An aspartate on a helix, surrounded by other acidic side chains, marks the center of the site studied here. It belongs to an alpha/beta hydrolase fold protein from Rhodomicrobium, and the sequence shown may be a single domain of that protein. The binder is a nanobody of 113 residues. Every structure and every effect on binding below comes from computation rather than measurement.

Target sequence: MTLELVRLPPAAPEKPVKLLFIHGICTGAWVWRQSFLPYFASLGYDVSALSLRGHGESEGRERVRSFGLRDFANDVEWAVKEIGGPVVIVGHSLGGGVVQNYVKRGGRAAGVVLMCAAPPHGLMRSSAELFIRNPTLFRELQRVLERGIRNANLDIIEDGLFAEPPSPQLRRLFFERMDDIAESASRQLYGFTPFAPLPWGMPKLMVIGCEKDEFVPPADVRLTAIYYGARSIIVKGGGHAIMMDSNWKDAAEPIAGWLAQEFRGASGSAA

Starting nanobody: DVQLQASGGGSVQAGGSLRLSCVASQNVSRFKWVGWYRQVPGSQRERVALILDDKITYAGSVEGRFTISRDNAKNSIYLQMNNLKPEDSAVYYCRARLSISYWGQGTQVTVSS

A model of the two together, with the target as the first chain:
């Protein structure tokens, strides 16, 4: 299976780890191209963004509803091998669930960043909370699960994804490039069957979420951090699609700081 | 369950002014953001102005000529449109967000040469 892997070389003295970005539900590597990839490359990271099978320019689009976390974890393993060297993996939303499953299955990473990620306890708690707090958005998400994104009210989905309405150009880019839902993987992330590693099974870990995230609220981000014994960071004013939002640096800068703290090396040292 | 009632449209000569109003069924201070959009037939709706907290953003084509504001006492959102041009002719819609966003029904603005 041929997969899309978008790479940018470092644009500054090379850092001791490489970065791999894993997108969330209905999206692809393209969510990282305008903001995160250039930003981290400018700091000296070799950066890559994977489109999971059935997403972006990767093969398997007609089967995307049937692929599970195991299939996506294999895609991550392939990408890590293709990149080589020590890799820190950044997983967003569904992609965070995929990265957890990759690690559970024995996959190696120098570190992991879980950003607005499906929590290790699954999405049942957040789904129930959403039903109570925003039943209109909840109903629209059920329509996406059953009938795909093309049959959804995009204004309601937009409200769920972004803290502020996107520009017309961003809205067009986002919704025209969206893929059908990875239904089987999404069901697995509800957590009826464990998909995440044991609490001590993660490498160096950062947990980051967004204050105005409708799908993975701060409470679930904090519970993720508690489960892994990590600290959490909540981006004030941030929405679920933070990497595409105007305040994307409010997520990117804390990640860059954590990387610099945890992975000291060749940039200015003789170690 | 938010209702937004837009008004104040009409016909005006180029260089003239209009003030659009949008009355909300909820206290406007509770909205996460409020904005104005416009649409020419056959085109997509274009965001004209937005208030998010204390931050105001305008489309480049109207910056310096249009002013968005809100009045909590009147539960209203306004768009003051000065130095109007024929290109500003459109149906104007207010939009506001609580849990989800809601649209007003629109008000027609027509600017003659």
């Amino acid at each position: 299976m041929t997969l899309e892997l978008v790479r940018l070389p470092p644009a500054a003295p090379e850092k001791p780890v490489k970065l791999l970005f894993i997108h969330g539900i209905c999206t692809g590597a393209w969510v990282w191209r305008q903001s995160f990839l250039p930003y981290f490359a400018s700091l000296g990271y070799d950066v890559s963004a994977l489109s999971l099978r059935g997403h972006g320019e990767s093969e398997g689009r007609e089967r995307v509803r049937s692929f599970g976390l195991r299939d996506f974890a294999n895609d991550v393993e392939w990408a890590v091998k293709e990149i080589g060297g020590p890799v820190v993996i950044v997983g967003h939303s569904l992609g965070g669930g995929v990265v957890q499953n990759y690690v559970k299955r024995g996959g190696r990473a120098a570190g992991v960043v879980l950003m607005c990620a499906a929590p290790p306890h699954g999405l049942m708690r957040s789904s129930a909370e959403l039903f109570i707090r925003n039943p209109t958005l909840f109903r629209e998400l059920q329509r996406v699960l059953e009938r795909g994104i093309r049959n959804a009210n995009l204004d309601i989905i937009e409200d769920g994804l972004f803290a502020e309405p996107p520009s017309p150009q961003l809205r067009r880019l986002f919704f025209e490039r969206m893929d059908d839902i990875a239904e089987s993987a999404s069901r697995q992330l509800y957590g009826f069957t464990p998909f995440a590693p044991l609490p001590w099974g993660m490498p160096k870990l950062m947990v980051i979420g967004c204050e105005k995230d409708e799908f993975v609220p701060p409470a679930d981000v904090r519970l993720t951090a508690i489960y892994y014994g990590a600290r959490s960071i909540i981006v004030k004013g941030g929405g679920h699609a933070i990497m595409m939002d105007s305040n994307w640096k409010d997520a990117a800068e804390p990640i860059a700081g954590w990387l610099a703290q945890e992975f000291r090396g060749a940039s200015g040292s003789a170690a | 369950d938010v209702q937004l009632q837009a008004s104040g449209g009409g016909s005006v000569q180029a260089g003239g002014s209009l003030r659009l109003s949008c009355v909300a069924s909820q206290n406007v201070s509770r909205f996460k953001w409020v904005g104005w959009y416009r649409q020419v037939p056959g085109s997509q709706r274009e965001r004209v102005a937005l208030i998010l907290d204390d931050k105001i953003t305008y489309a480049g084509s109207v910056e310096g000529r249009f002013t968005i504001s809100r009045d909590n006492a009147k539960n209203s959102i306004y768009l003051q449109m000065n130095n109007l041009k024929p290109e500003d002719s459109a149906v104007y819609y207010c939009r506001a967000r609580l849990s989800i966003s809601y649209w007003g029904q629109g008000t027609q603005v027509t600017v003659s040469s």

Residues are numbered sequentially along each chain, not by an antibody scheme. The central aspartate is the target's Asp159, which shares its helix with Asp155 and Glu158. The loop that follows carries Ala163, Glu164 and Pro165, and another loop supplies Lys212 and Glu214.

In the starting model, the nanobody's CDR3 meets the acidic helix through Arg95, Arg97 and Ser101. Trp33 of CDR1 and Leu50 and Leu52 of CDR2 lie against the Glu164–Pro165 stretch, while Lys32 of CDR1 pairs with Glu214. Each variant is built on the working design, the best found up to that point, and compared with it. All swaps are in the nanobody.

## Variant 1: L52M

With L52M in CDR2, predicted binding is stronger. Leu52 packs against the target's Glu164, whereas methionine also reaches Ala163 and Lys212. Elsewhere, the nanobody's framework residue Arg47 gains a salt bridge to Glu164. Methionine is longer than leucine and unbranched, which probably lets it settle along the nonpolar portions of these target side chains. Met52 enters the working design.

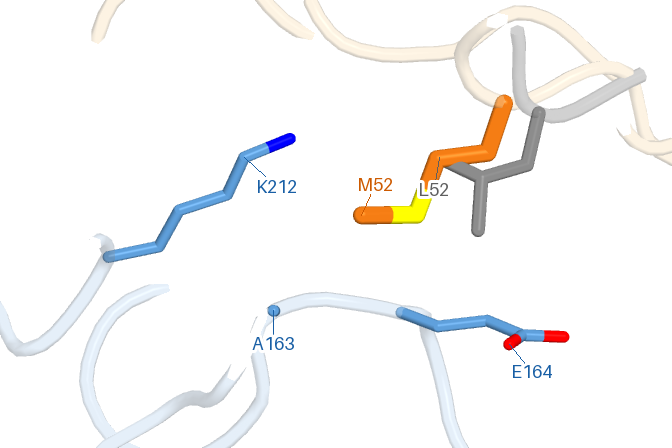
L52M is shown beside Ala163, Glu164 and Lys212, with the old side chain in gray, the new one in orange and target residues in blue. Throughout, dashed lines are the polar contacts of just the one model drawn; some don't hold up in repeat predictions, and the text doesn't count them.

## Variant 2: S99W/S101T

The CDR3 pair S99W/S101T is heavily disfavored by the calculation. In the working design, the backbone of Ser99 hydrogen-bonds to the target's Asn134, and Ser101 bonds to Asp159 through both backbone and side chain. The variant yields no reliable complex in which to trace these contacts. Tryptophan adds great bulk and threonine adds a branch near the backbone, so either could disturb the loop. Both serines stay.

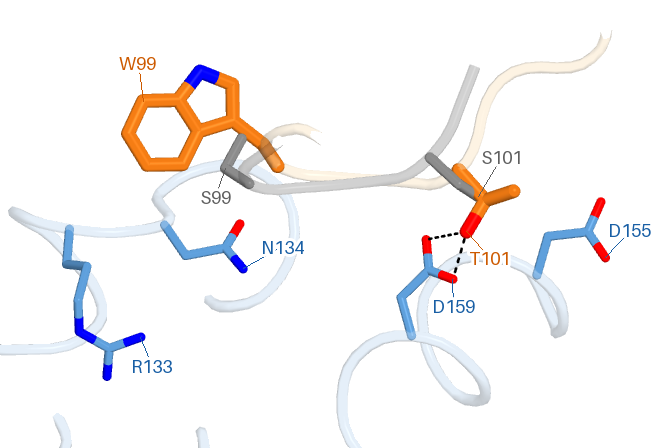
S99W/S101T is drawn with the target's Arg133, Asn134, Asp155 and Asp159.

## Variant 3: K32R

K32R, in CDR1, leaves predicted binding essentially unchanged. Lysine forms a salt bridge with the target's Glu214, and arginine forms the same bridge. Either positive group seems able to serve here, and the working design keeps Lys32.

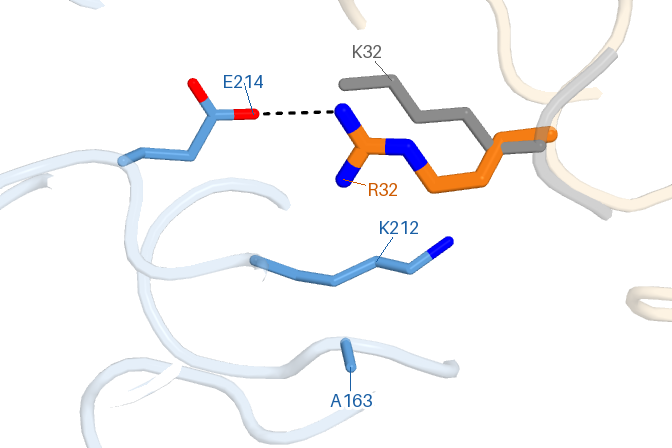
K32R appears alongside the target's Ala163, Lys212 and Glu214.

## Variant 4: R97K

R97K makes the nanobody far less likely to bind, by the model. From its place in CDR3, Arg97 packs against the target's Asp159, hydrogen-bonds to that residue's backbone and forms a salt bridge with Glu214. Lysine retains only the backbone bond.

Both residues are positive, so charge alone does not suffice. Arginine's longer reach and broad, flat guanidinium group probably allow it to engage two separate parts of the target at once. Arg97 is retained.

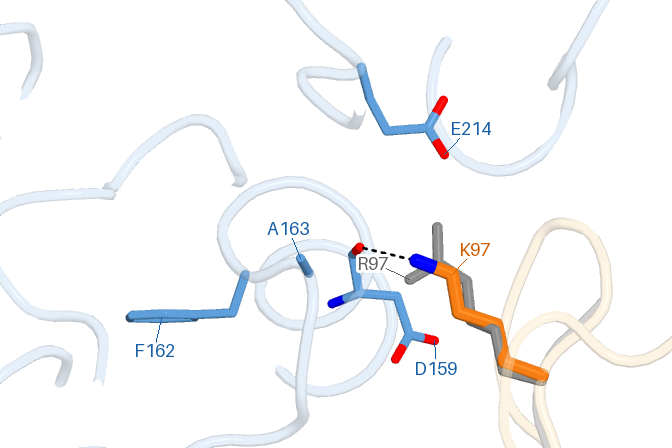
R97K is shown among the target's Asp159, Phe162, Ala163 and Glu214.

## Variant 5: R97N

Predicted binding is much weaker with R97N. The model cannot place this variant on the target with confidence. Asparagine can donate hydrogen bonds, but it is short and neutral, and is unlikely to span the gap from Asp159 to Glu214. As with lysine, the result suggests a need for arginine's length and shape, and the swap is dropped.

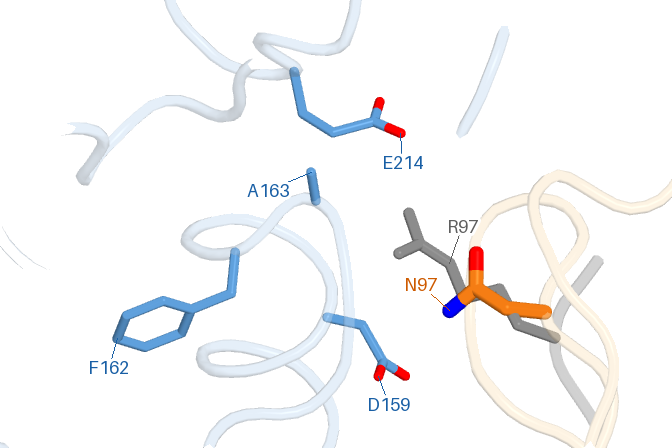
R97N is viewed with the target's Asp159, Phe162, Ala163 and Glu214.

## Variant 6: W33D/M52V

The calculation strongly disfavors W33D/M52V. Before the swaps, the nanobody's Trp33 rests on the target's Pro165, and Met52 covers Ala163, Glu164 and Lys212. Afterward, no dependable binding arrangement emerges. Aspartate removes an aromatic surface and brings negative charge toward an acidic site, while valine lacks methionine's reach. Either could be responsible, and neither is kept.

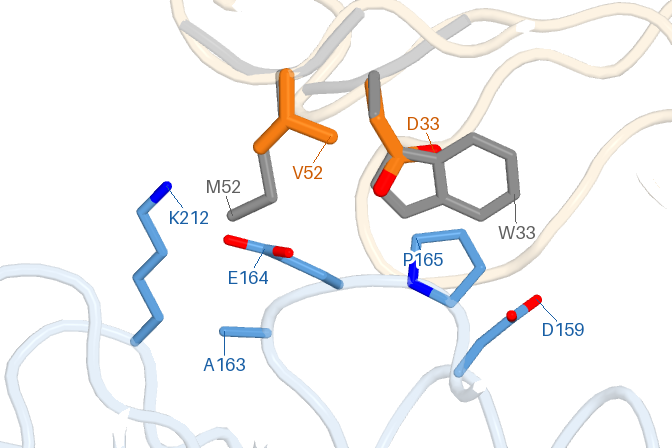
W33D/M52V is drawn with the target's Asp159, Ala163, Glu164, Pro165 and Lys212.

## Variant 7: L50K/R97N

Combining L50K with R97N leaves the nanobody much less likely to bind, by the model. The working design has Leu50 against the target's Glu164 and Pro165, and Arg97 linking Asp159 to Glu214. The variant's position on the target is uncertain. Because R97N has this effect by itself, the result says little about lysine at position 50. Both swaps are set aside.

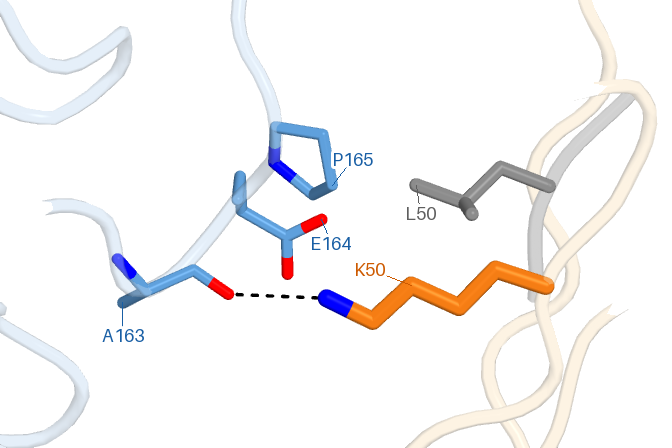
L50K is shown next to the target's Ala163, Glu164 and Pro165.

## Variant 8: K32L/I100A

For K32L/I100A, predicted binding is far weaker. Leucine cannot reproduce the salt bridge from Lys32 to the target's Glu214, and alanine removes most of the CDR3 side chain that packs on Thr136. No trustworthy complex is obtained, and the costs of lost charge and lost packing cannot be separated. Lys32 and Ile100 remain.

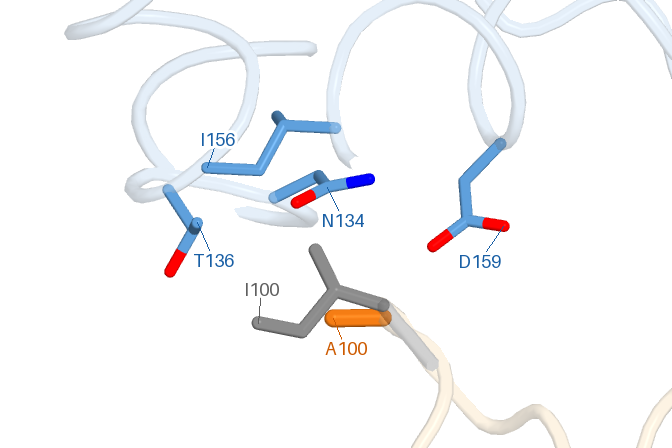
I100A appears with the target's Asn134, Thr136, Ile156 and Asp159.

## Variant 9: K55L

K55L, in CDR2, is disfavored by the calculation. In the working design, Lys55 forms a salt bridge with the target's Glu164, whereas leucine makes no persistent contact. The penalty is clear, though smaller than those at position 97, which suggests that this charge pair plays a supporting role. The lysine stays.

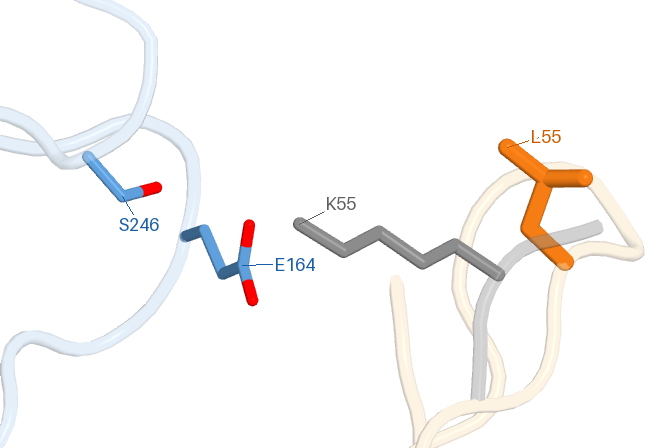
K55L is drawn near the target's Glu164 and Ser246.

## Variant 10: S101H

With S101H, the nanobody is far less likely to bind, by the model. Ser101 holds the target's Asp159 through its hydroxyl and its backbone, but the histidine variant has no convincing placement. Although an imidazole ring can form hydrogen bonds, it may be too large to sit where the hydroxyl does. Serine is retained.

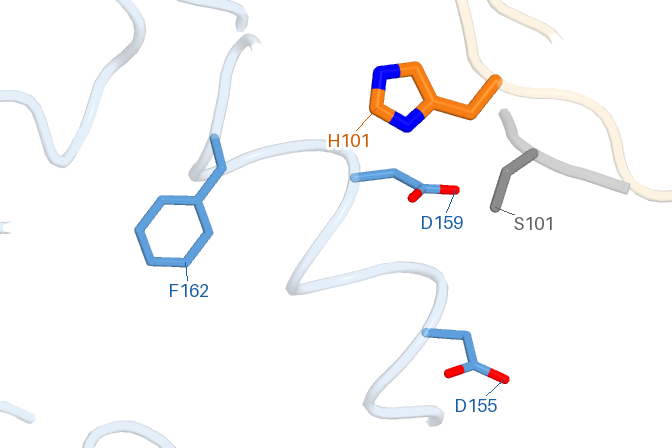
S101H is shown with the target's Asp155, Asp159 and Phe162.

## Variant 11: L50F

Predicted binding is stronger after L50F, in CDR2. Phenylalanine touches the same target residues as leucine, Glu164 and Pro165. Aromatic rings often pack well against proline, so a better fit is a plausible explanation.

The changes elsewhere are mixed. The nanobody's Gln44 now packs on Pro168, but Arg47 loses its hydrogen bond to the Pro165 backbone and Trp103 loses its bond to Asp155. Like charges also draw close, with Lys32 near the target's Arg133 and Asp53 near the target's Glu211. Phe50 joins Met52 in the working design.

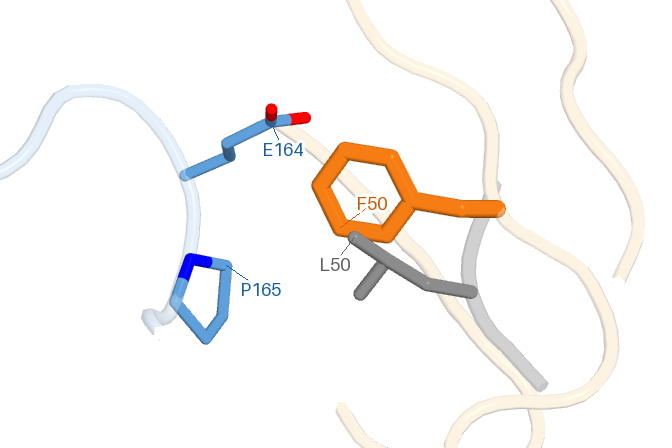
L50F is viewed against the target's Glu164 and Pro165.

## Variant 12: S101R

S101R is sharply disfavored by the calculation. Arginine keeps the backbone hydrogen bond to the target's Asp159, and it packs against and forms salt bridges with both Glu158 and Asp159. However, the serine hydroxyl's bond is gone, and the nanobody's Arg95 loses its bridge to Glu158.

The new arginine may simply compete with Arg95 for the same acids. Together with the histidine result, this suggests that position 101 needs a small side chain, however attractive a larger one's contacts look. Ser101 stays.

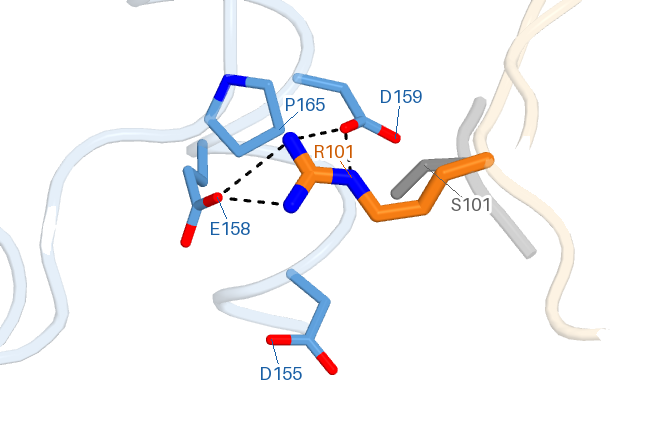
S101R is drawn among the target's Asp155, Glu158, Asp159 and Pro165.

## Variant 13: D53W

D53W gives much weaker predicted binding. Asp53, in CDR2, has mixed surroundings: it forms a salt bridge with the target's Lys212 but lies close to the negative Glu211. With tryptophan, the model finds no well-defined complex. The large indole ring may crowd this edge of the interface or distort CDR2, and the swap is not kept.

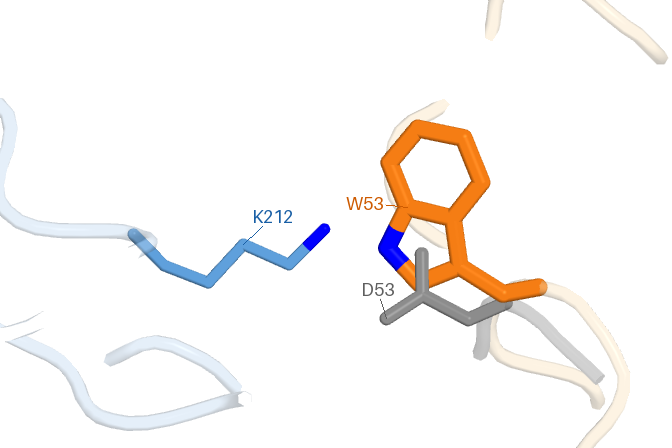
D53W, laid onto the working design's pose, is shown with the target's Lys212.

## Variant 14: K32R

On the design that now carries Phe50, K32R is neither favored nor disfavored by the calculation. The salt bridge to the target's Glu214 persists, and the side chain trades one positive target neighbor, Arg133, for another, Lys212.

Elsewhere, the nanobody's Arg47 gives up its bridge to Glu164 and regains the Pro165 backbone, while Lys55 pairs with Glu164 and Arg95 with Asp159. Gln44 leaves Pro168, and Asp53 moves away from Glu211. These shifts appear to balance, and Lys32 remains in the working design.

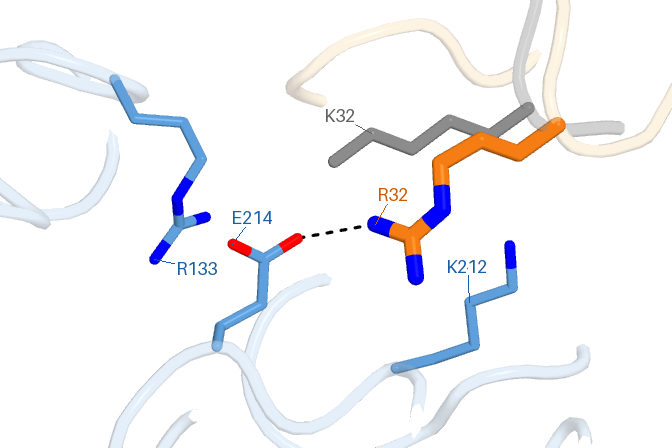
K32R is shown with the target's Arg133, Lys212 and Glu214.

## Variant 15: K32R/D53G

The K32R/D53G variant is more likely to bind, by the model. Arg32 bridges to the target's Glu214 with no like charge close by. Gly53 makes no lasting contact, so both the attraction to Lys212 and the repulsion from Glu211 disappear. The nanobody's Arg47 trades its bridge to Glu164 for a hydrogen bond to the Pro165 backbone and packing on Pro165 and Ser167. Trp33 loses a hydrogen bond to the Ala163 backbone, and Gln44 comes off Pro168.

Since K32R alone makes no appreciable difference on this background, the gain points to D53G, at least in the company of Arg32. Removing the charge cannot be the whole reason, because tryptophan removes it too. Glycine's small size and flexibility may let the neighboring residues settle better. Both swaps are carried forward.

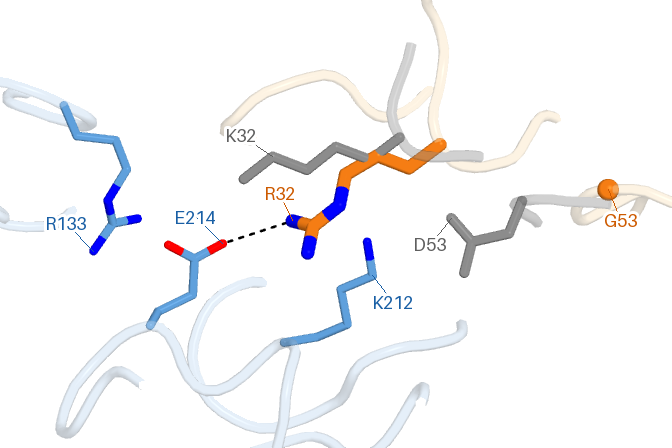
K32R/D53G is drawn with the target's Arg133, Lys212 and Glu214.

## Variant 16: M52F/R97K

Predicted binding is far weaker for M52F/R97K. In the working design, Met52 packs on the target's Ala163 and Glu164, and Arg97 joins Asp159 to Glu214. The variant produces no credible complex. R97K already carries a large penalty alone, so phenylalanine at position 52 cannot be judged from this pair. Neither swap is adopted.

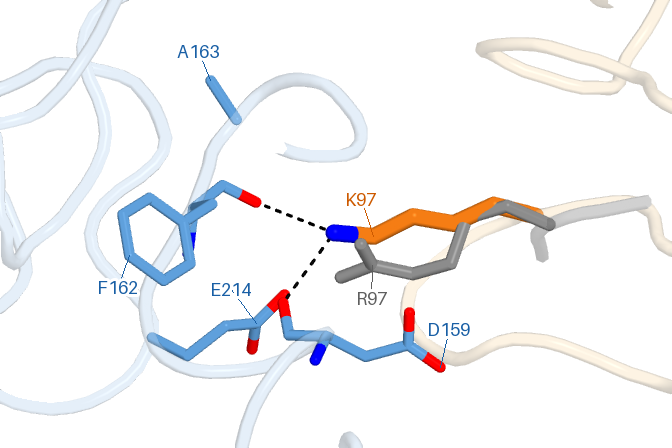
R97K appears with the target's Asp159, Phe162, Ala163 and Glu214.

## The final design

The best design overall is variant 15, which differs from the start by K32R/L50F/M52 in place of Leu52 and D53G, that is, K32R/L50F/L52M/D53G. Its predicted binding is much stronger than that of the starting nanobody, and its interface is modelled with confidence.

Final nanobody: DVQLQASGGGSVQAGGSLRLSCVASQNVSRFRWVGWYRQVPGSQRERVAFIMGDKITYAGSVEGRFTISRDNAKNSIYLQMNNLKPEDSAVYYCRARLSISYWGQGTQVTVSS

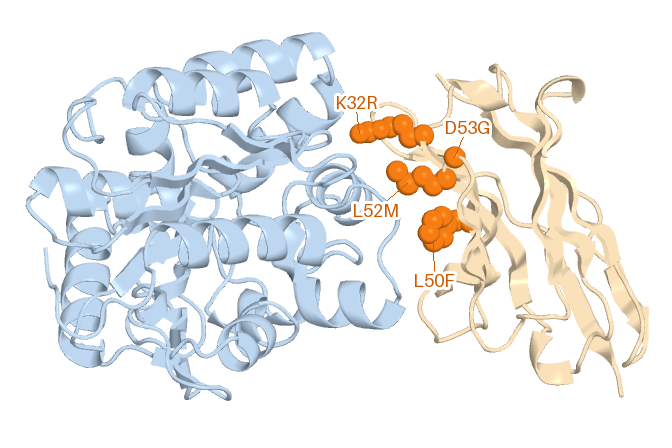
The whole final complex is shown with the target in pale blue, the nanobody in pale orange and the side chains that differ from the start as orange spheres.

## What this target wants from a binder

At the acidic helix, the predictions favor the original CDR3. Position 97 needs arginine to link the target's Asp159 and Glu214, and position 101 needs a small hydrogen-bonding serine against Asp159. The nanobody's Arg95, Ser99, Ile100 and Trp103 complete this side of the interface, although none is tested alone.

Along the target's Ala163–Pro165 loop, the predictions favor nonpolar packing, with phenylalanine at position 50 and flexible methionine at 52 beside Trp33. Around this patch they favor lysine at 55 for Glu164, either lysine or arginine at 32 for Glu214, and glycine at 53.

The swaps to avoid, by the model, are those that shorten Arg97, put bulk at 53 or 101, or remove the charge at 55. Even on this acidic surface, an added positive charge is not necessarily favored, particularly where it displaces an existing salt bridge.